The target was an HTH MarR-type domain-containing protein from Lacticaseibacillus, possibly a single domain of it: MANTPNEDLLQLFGQLFMQRRFVWAAIQTQQRRDGNVELRGPLRVLVLLKDGQQLTNADIAERLDIRPSSVTALVNRLVEAGLAERNSAPDDKRVQMISLTDKGQQALDDAQNTRAEFTDNAFAALSDEERAQLQALLAKLVPDVERQEDEHRDDDHDGRGFGRGFHGAHGHHGPHGDWPYGGGRRHPGFDRGRF

The starting design was a helical minibinder of 86 residues: SSIRDILLEEAYEDLKDYVENLIEDFKKNLDENKIAYKMMKELKKELKEAYKKAIKEGESPDDFIDEMMDKFLDVMRKIMKSFLNQ

Co-folded model of the target and the binder:
């Protein structure tokens, strides 16, 4: 029996989501917060010091909004690795400024290029116009799939199209879930993810 | 700590967080997701051990990412097969 067009599409998505590099790129982008890349640990410090910036430990602690002891530990790791250095401030030799070494700047550039390569290559077979079209289509599809999943998870829904209070509530026993990695779920009680 | 170690840690933490989110989702419907939950919890342990080994042996970040993703996708395939044998 030949597949329907929808079955063909689902098979293509299934093939795509079994590819190591594609899934890795998707996982990395799901770790963003508020649309920004969320870096971890010492790389957060490297970004602050990029392009010749010099900061004190106090400056770094303020910018990252973390404890001074955590900054000291991160900076010590970078200095030990040869990626950062401490220098006396020009105006006051008692003040220690933190800056990247050449090795540290190169390491940051390499890390940023590696992340860009994963994301750029994920859709390399598509033109910019095709990527925009795909994005628009997925932006329509995802919320509807999430809504359908929430309706199935929520045992107050017994197939009705209205809120539970209009026609009597069906008992609830469980919450509902979104996609497990989707910090972009929006509302509770919408999704059931499955791979 | 070298740049290699920093990149290994970042990659490990990214996948670990993703796996933890899956564990929490499976936990919401544990009666239906019991096998998936247990396999994903075991995967989390395996990823941690792989990370410790990668740090100790100085594994390249690319090789480590490939290794972690092989383990992840293998577990996902096993979870899918478990539905057929309930």
């Amino acid at each position: 029996m030949a597949n329907t067009p929808n079955e063909d599409l689902l098979q293509l998505f299934g093939q795509l989501f079994m590819q190591r590099r594609f899934v890795w790129a998707a996982i990395q982008t799901q770790q963003r917060r508020d649309g920004n890349v969320e870096l971890r640990g010492p790389l957060r410090v490297l970004v602050l010091l990029k392009d010749g910036q010099q900061l004190t430990n106090a400056d770094i602690a303020e910018r990252l909004d973390i404890r001074p002891s955590s900054v000291t530990a991160l900076v010590n790791r970078l200095v030990e690795a040869g990626l950062a250095e401490r220098n006396s401030a020009p105006d006051d030799k008692r003040v220690q400024m933190i800056s990247l070494t050449d090795k540290g700047q190169q390491a940051l550039d390499d890390a940023q290029n590696t992340r860009a390569e994963f994301t750029d290559n994920a859709f390399a077979a598509l033109s910019d116009e095709e990527r925009a079209q795909l994005q628009a289509l997925l932006a329509k599809l995802v919320p509807d799939v999430e809504r359908q999943e929430d309706e199935h998870r929520d045992d107050d829904h017994d197939g009705r199209g209205f809120g539970r209070g209009f026609h009597g509530a069906h008992g609830h026993h469980g919450p509902h879930g979104d996609w497990p990695y989707g910090g972009g779920r929006r509302h509770p009680g919408f999704d059931r993810g499955r791979f | 700590s070298s740049i290699r170690d920093i990149l290994l840690e970042e990659a490990y933490e990214d996948l670990k967080d993703y796996v933890e989110n899956l564990i929490e989702d499976f936990k919401k419907n544990l009666d239906e997701n019991k096998i998936a939950y247990k396999m994903m919890k075991e995967l989390k342990k395996e990823l941690k051990e792989a990370y410790k080994k990668a740090i100790k042996e100085g594994e390249s970040p690319d090789d480590f990412i490939d290794e972690m993703m092989d383990k992840f996708l293998d577990v996902m395939r096993k979870i899918m097969k478990s539905f057929l044998n309930q």

Let's look at the site. The binder's first helix ran past the target's Pro42 and Leu43 and made salt bridges to its Arg40, Arg77 and Arg115. The third helix lay against the target's Met18, Arg20, Val23, Trp24 and Ile27. Every structure and outcome here was computed, and none was measured.

## Variant 1

We begin with E13L+D25E+M76R, which was superior to the start by the score. The binder's Met76 had rested on the target's Phe195. In a shifted pose, arginine kept that contact, reached Tyr181 and hydrogen-bonded to the backbone of Phe17. Binder position 13 still leaned on the target's Arg40, and Glu25 found no lasting partner. Arg76 seemed the likeliest contributor, and all three changes entered the running best.

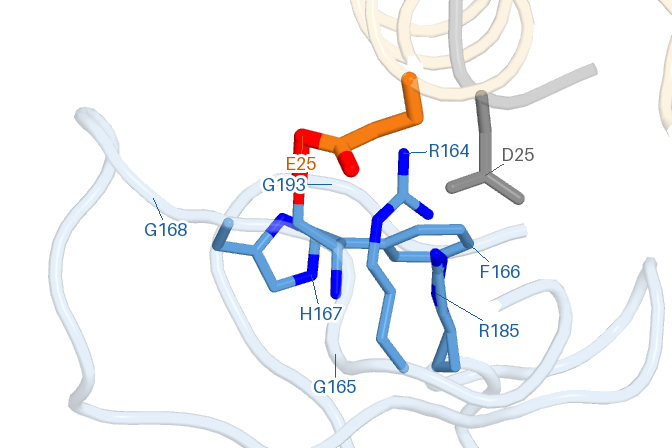
D25E near the target's Arg164, Phe166 and Arg185, with the old side chain gray, the new one orange and target residues blue. In every panel, a dashed line is a polar contact in that particular model; the text follows the consensus of the predictions, so the two can differ.

## Variant 2

Y18L+E25A+R76L came out far inferior, and no reliable pose was found. The binder's Tyr18 had lain against the target's Ile27 and Phe195. Leucine there offered no ring, and at position 76 it could not donate a side-chain hydrogen bond. Either loss may have mattered.

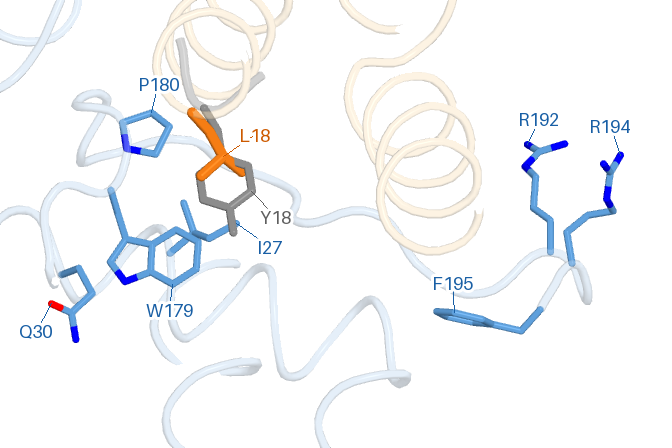
Y18L among the target's Ile27, Trp179 and Phe195.

## Variant 3

By the score, I6F+E10D was superior. The binder's Ile6 had touched only the target's Pro42, whereas phenylalanine spread across Pro42, Leu43, Arg77, Leu78, Ala81 and Leu83, a largely nonpolar patch suited to a broad ring. The binder's Asp10 kept glutamate's salt bridge to the target's Arg115, while adding packing on Leu39, Arg40 and Leu43 and a hydrogen bond to the Arg40 backbone. Both changes were carried forward.

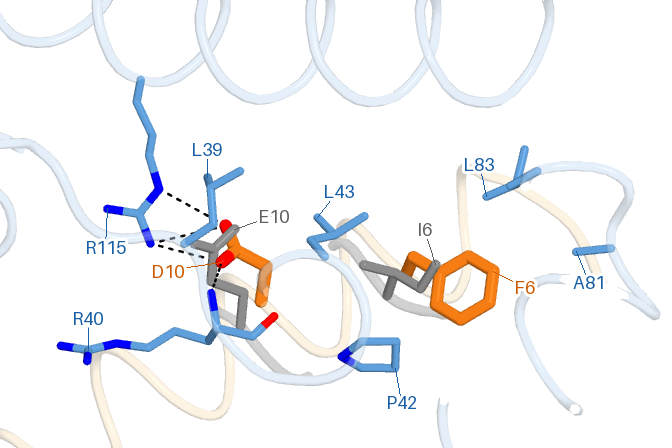
I6F+E10D with the target's Arg40, Pro42, Leu43, Leu83 and Arg115.

## Variant 4

F6Y+E9P+N21M proved inferior to the running best. Tyrosine stayed on the same patch but lost the target's Arg77 and Ala81. Proline gave up the binder Glu9's packing on the target's Pro42 and its salt bridge to Arg77, and may also have strained the helix, since it lacks a backbone amide hydrogen. The binder's Met21 merely grazed the target's Pro188.

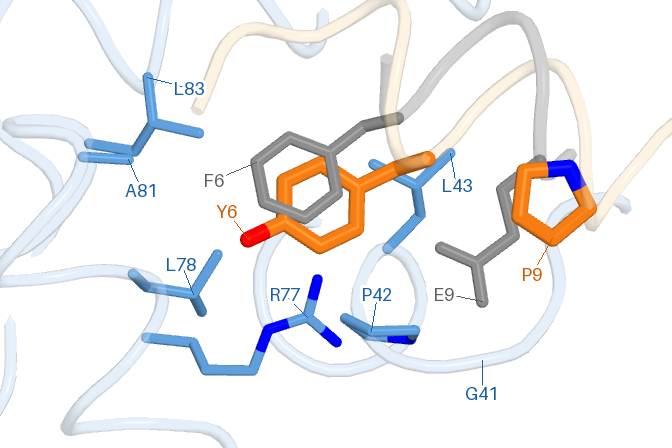
F6Y+E9P beside the target's Pro42, Leu43, Arg77 and Leu78.

## Variant 5

The score rated D10N+N21R+F26L inferior. Asparagine preserved the binder Asp10's packing and its hydrogen bond to the target's Arg40 backbone, but without a charge it lost the salt bridge to Arg115. The binder's Arg21 only brushed the target's Gln31, and position 26 stayed out of contact. The missing charge was a plausible cause, though it was not tested alone.

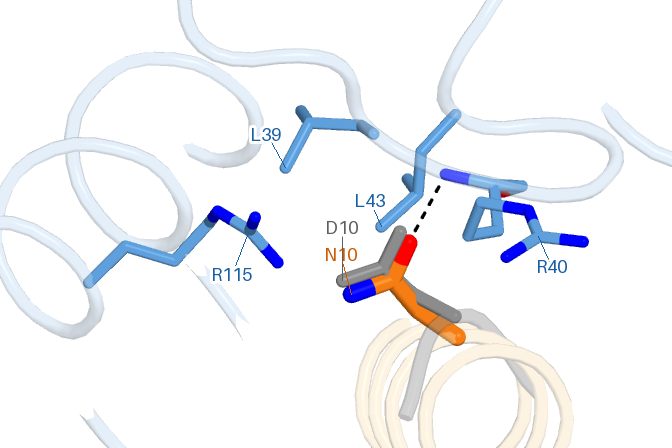
D10N with the target's Leu39, Arg40, Leu43 and Arg115.

## Variant 6

F6I+D14E+F83W+L84K finished about level, and the running best stood. Isoleucine at binder position 6 held only the target's Pro42 and Leu43. Meanwhile, Glu14 kept aspartate's salt bridges to the target's Arg40 and Arg115 and added packing on Gln28 and another hydrogen bond to Gln31. The binder's Trp83 reached the target's Phe195, while Lys84 stayed clear. These gains may have offset the loss of the ring at position 6.

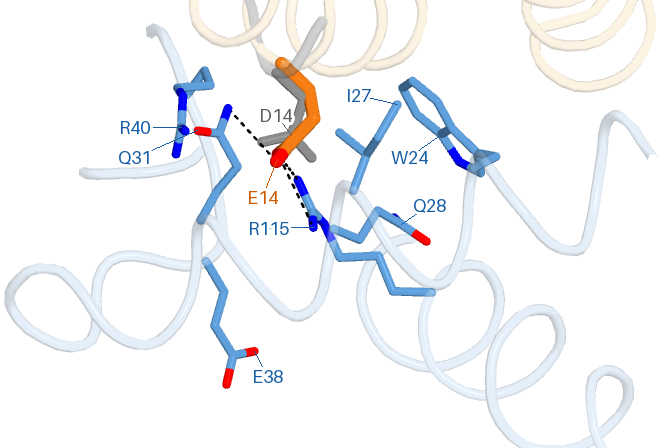
D14E with the target's Trp24, Gln28, Gln31, Arg40 and Arg115.

## Variant 7

Next came E9A+R76Q, inferior by the score. Alanine at binder position 9 reached neither Pro42 nor Arg77 on the target. Glutamine at 76 lost arginine's hold on the target's Phe17 backbone and Tyr181, and only skimmed Trp179. The binder's Asp10 and Leu13 also slipped off the target's Arg40, so the cost may have spread beyond the changed positions.

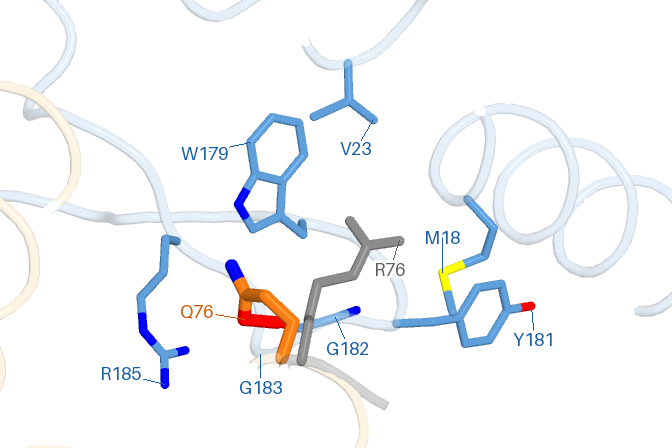
R76Q near the target's Met18, Trp179 and Tyr181.

## Variant 8

L7Q+D14L was superior, and became the running best. The binder's Asp14 had made salt bridges to the target's Arg40 and Arg115 and a hydrogen bond to Gln31. Leucine gave these up and nestled against Trp24, Ile27, Gln28 and Arg40. So why might losing salt bridges help? Burying a charge beside an aromatic ring costs hydration, and leucine probably covered that surface more cheaply. The binder's Gln7 touched the target only lightly, where leucine had rested on Ala111, but its share of the gain was unknown.

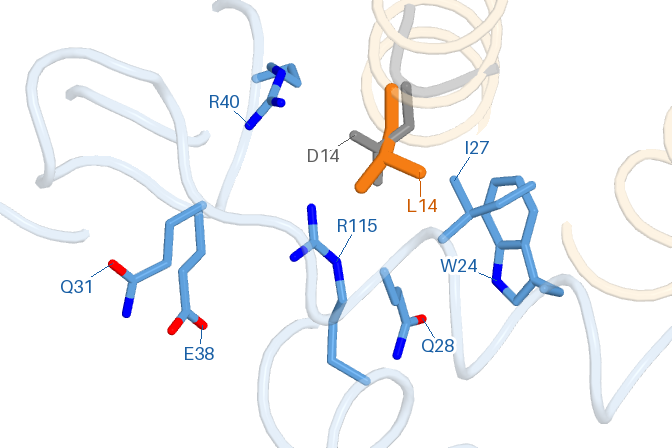
D14L with the target's Trp24, Ile27, Gln28 and Arg40.

## Variant 9

With M69Q+L84F, the design was far inferior. The binder's Met69 had spanned the target's Arg20, Val23, Trp24 and Ile27. Glutamine held on to Arg20 alone, even though it gained a hydrogen bond to that residue's backbone. Binder position 84 made no steady contact either way, which pointed to the polar amide as a poor substitute for methionine's nonpolar packing.

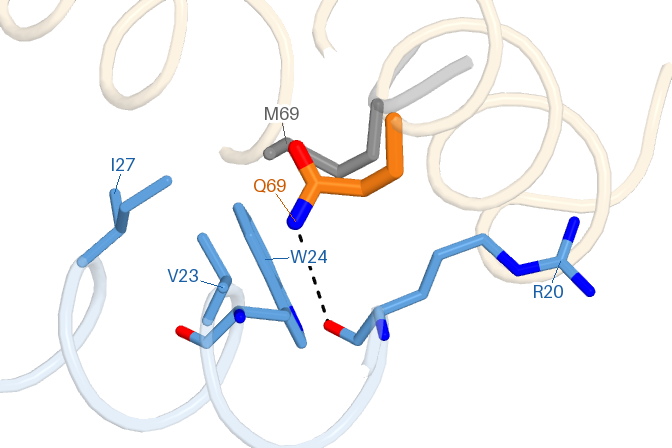
M69Q against the target's Arg20, Val23, Trp24 and Ile27.

## Variant 10

The score found M39L+D62K+V75T+L84A superior, and all four changes were kept. Only binder position 62 engaged the target: aspartate had paired with Arg21, and lysine paired with Glu117 instead. With both charges nearby, either sign could find a partner. The pose shifted, and the binder's Arg76 settled against the target's Tyr181. The other changes might have acted through the binder's own fold, so the credit could not be divided.

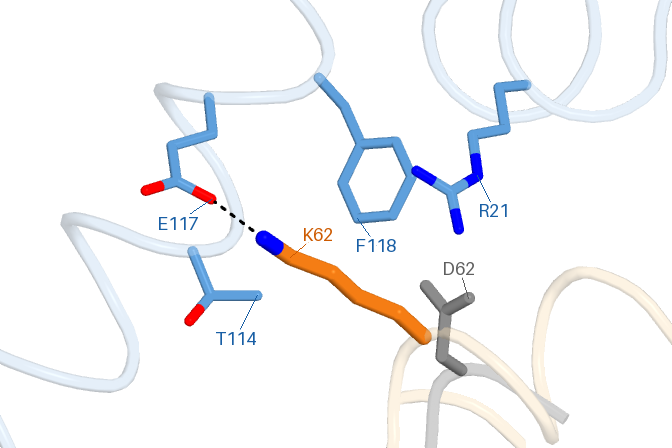
D62K with the target's Arg21, Thr114, Glu117 and Phe118.

## Variant 11

N33Y+F83L made little difference by the score and was set aside. The binder's Tyr33 stayed off the interface, while its Leu83 picked up the target's Pro188 and Phe190. However, the binder's Arg76 and Met80 left the target's Tyr181, so contacts with the target's tail appeared simply to be traded.

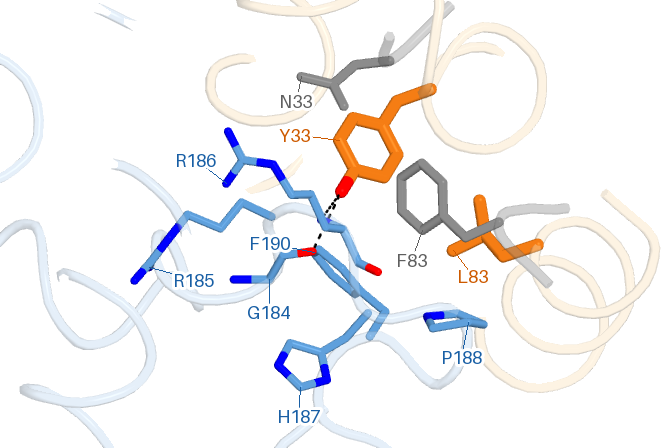
N33Y+F83L with the target's His187, Pro188 and Phe190.

## Variant 12

F6Q+K62Q was far inferior and yielded no dependable pose. The changes removed both the ring covering the target's patch around Leu43 and the charge that paired with its Glu117. Glutamine probably suited that nonpolar patch badly, although either change could have contributed.

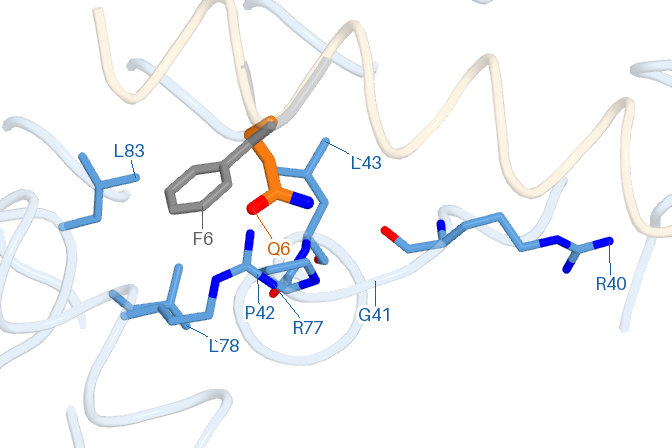
F6Q laid onto the earlier design's pose, near the target's Pro42, Leu43, Leu78 and Leu83.

## Variant 13

E25V+N29E+M69G+R76E ranked far inferior to the running best. Glycine at binder position 69 had no side chain to cover the target's Val23, Trp24 and Ile27, and it tends to loosen helices. Glutamate at 76 lost arginine's hydrogen bonds to the target's Phe17 and Pro180 backbones and its packing on Trp179 and Tyr181. The binder's Val25 just grazed that tyrosine, and Glu29 stayed clear, so positions 69 and 76 were the likelier causes.

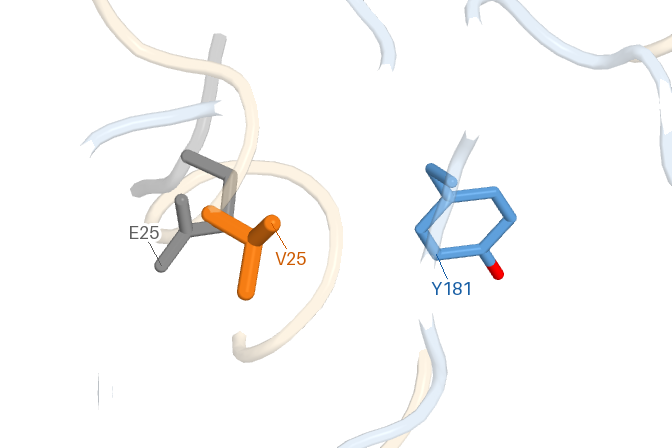
E25V near the target's Tyr181, with the old binder laid onto the new pose.

## Variant 14

For F6E+L14D+N29D+F72Y, the result was far inferior. The binder's Glu6 gained a salt bridge to the target's Arg77 but kept only Pro42 of the nonpolar patch. Its Asp14 paired with the target's Arg40 and still touched Trp24, but lost Ile27, Gln28 and Gln31. The binder's Tyr72 also left the target's Ile27, and Asp29 found no partner. New salt bridges apparently could not pay for so much lost packing.

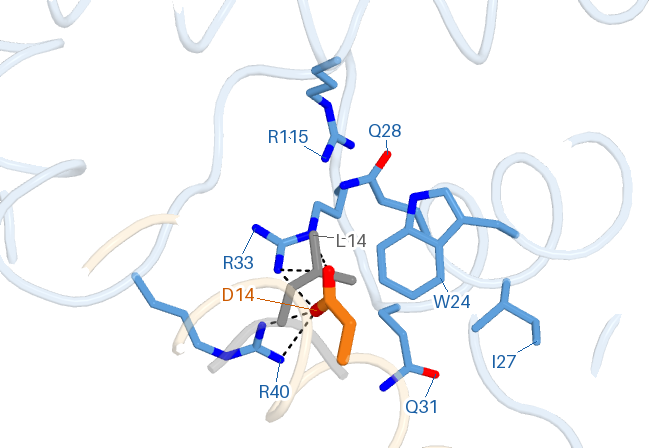
L14D with the target's Trp24, Ile27, Gln28, Gln31 and Arg40.

## Variant 15

K71L+I79V+F83L was roughly equal by the score and was not adopted. Binder position 71 stayed away from the target, and Val79 lost isoleucine's faint touch on the target's Trp179. The binder's Leu83 reached the target's Tyr181 as Arg76 left it, perhaps an even exchange.

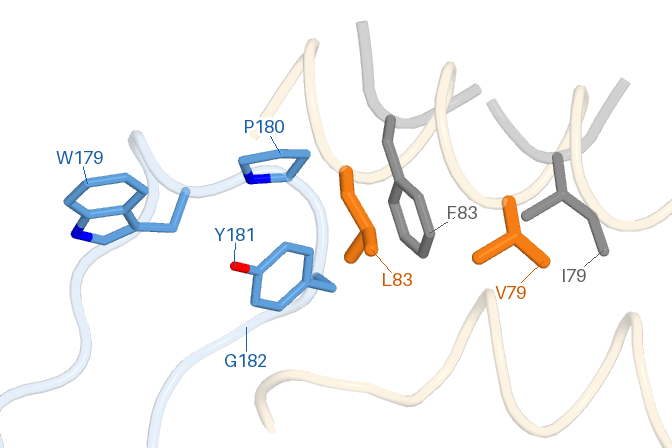
I79V+F83L near the target's Trp179, Pro180 and Tyr181.

## Variant 16

L22I+I79V also came out about even, leaving the running best in place. Both binder positions exchanged glancing contacts around the target's Trp179 for packing on Phe195, while the binder's Arg76 and Met80 lost the target's Tyr181. Again, the tail seemed to offer interchangeable contacts.

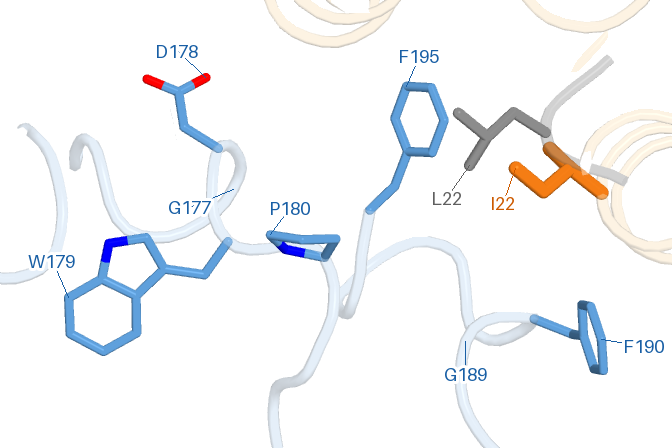
L22I with the target's Asp178, Trp179 and Phe195.

## The final design

The overall best was variant 10, far superior to the start by the score and with a confidently predicted interface. It carried I6F+L7Q+E10D+E13L+D14L+D25E+M39L+D62K+V75T+M76R+L84A.

Here is its sequence: SSIRDFQLEDAYLLLKDYVENLIEEFKKNLDENKIAYKLMKELKKELKEAYKKAIKEGESPKDFIDEMMDKFLDTRRKIMKSFANQ

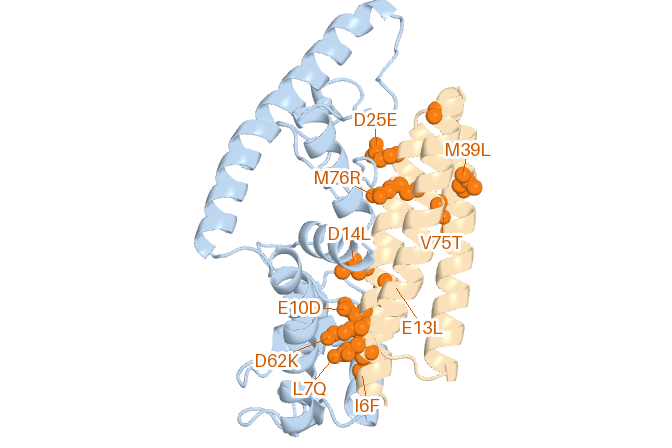
The final complex, with the target pale blue, the binder pale orange and side chains that differ from the start as orange spheres.

So what did this target want? Changes always came in groups, so each preference is an inference. The predictions favored nonpolar cover in two places. One was the target's patch of Pro42, Leu43, Leu78 and Leu83, covered most fully by phenylalanine at binder position 6, though isoleucine was tolerated alongside other changes. The other was the target's Val23, Trp24 and Ile27, met by the binder's Leu14 and Met69, with support from Tyr18 and Phe72.

Around those patches, the predictions favored glutamate at binder position 9 for the target's Arg77, and aspartate at 10 for its Arg115 and the Arg40 backbone. Arginine at binder position 76 suited the target's backbone at Phe17 and Pro180 and its nearby aromatic rings. Lysine at 62, facing the target's Glu117, was a more tentative preference.

The predictions argued against polar or charged side chains at binder position 6, glutamine or glycine at 69, a return to aspartate at 14, and removing the charges at 9, 10 or 76. Trading one contact for another along the target's tail brought no clear predicted benefit.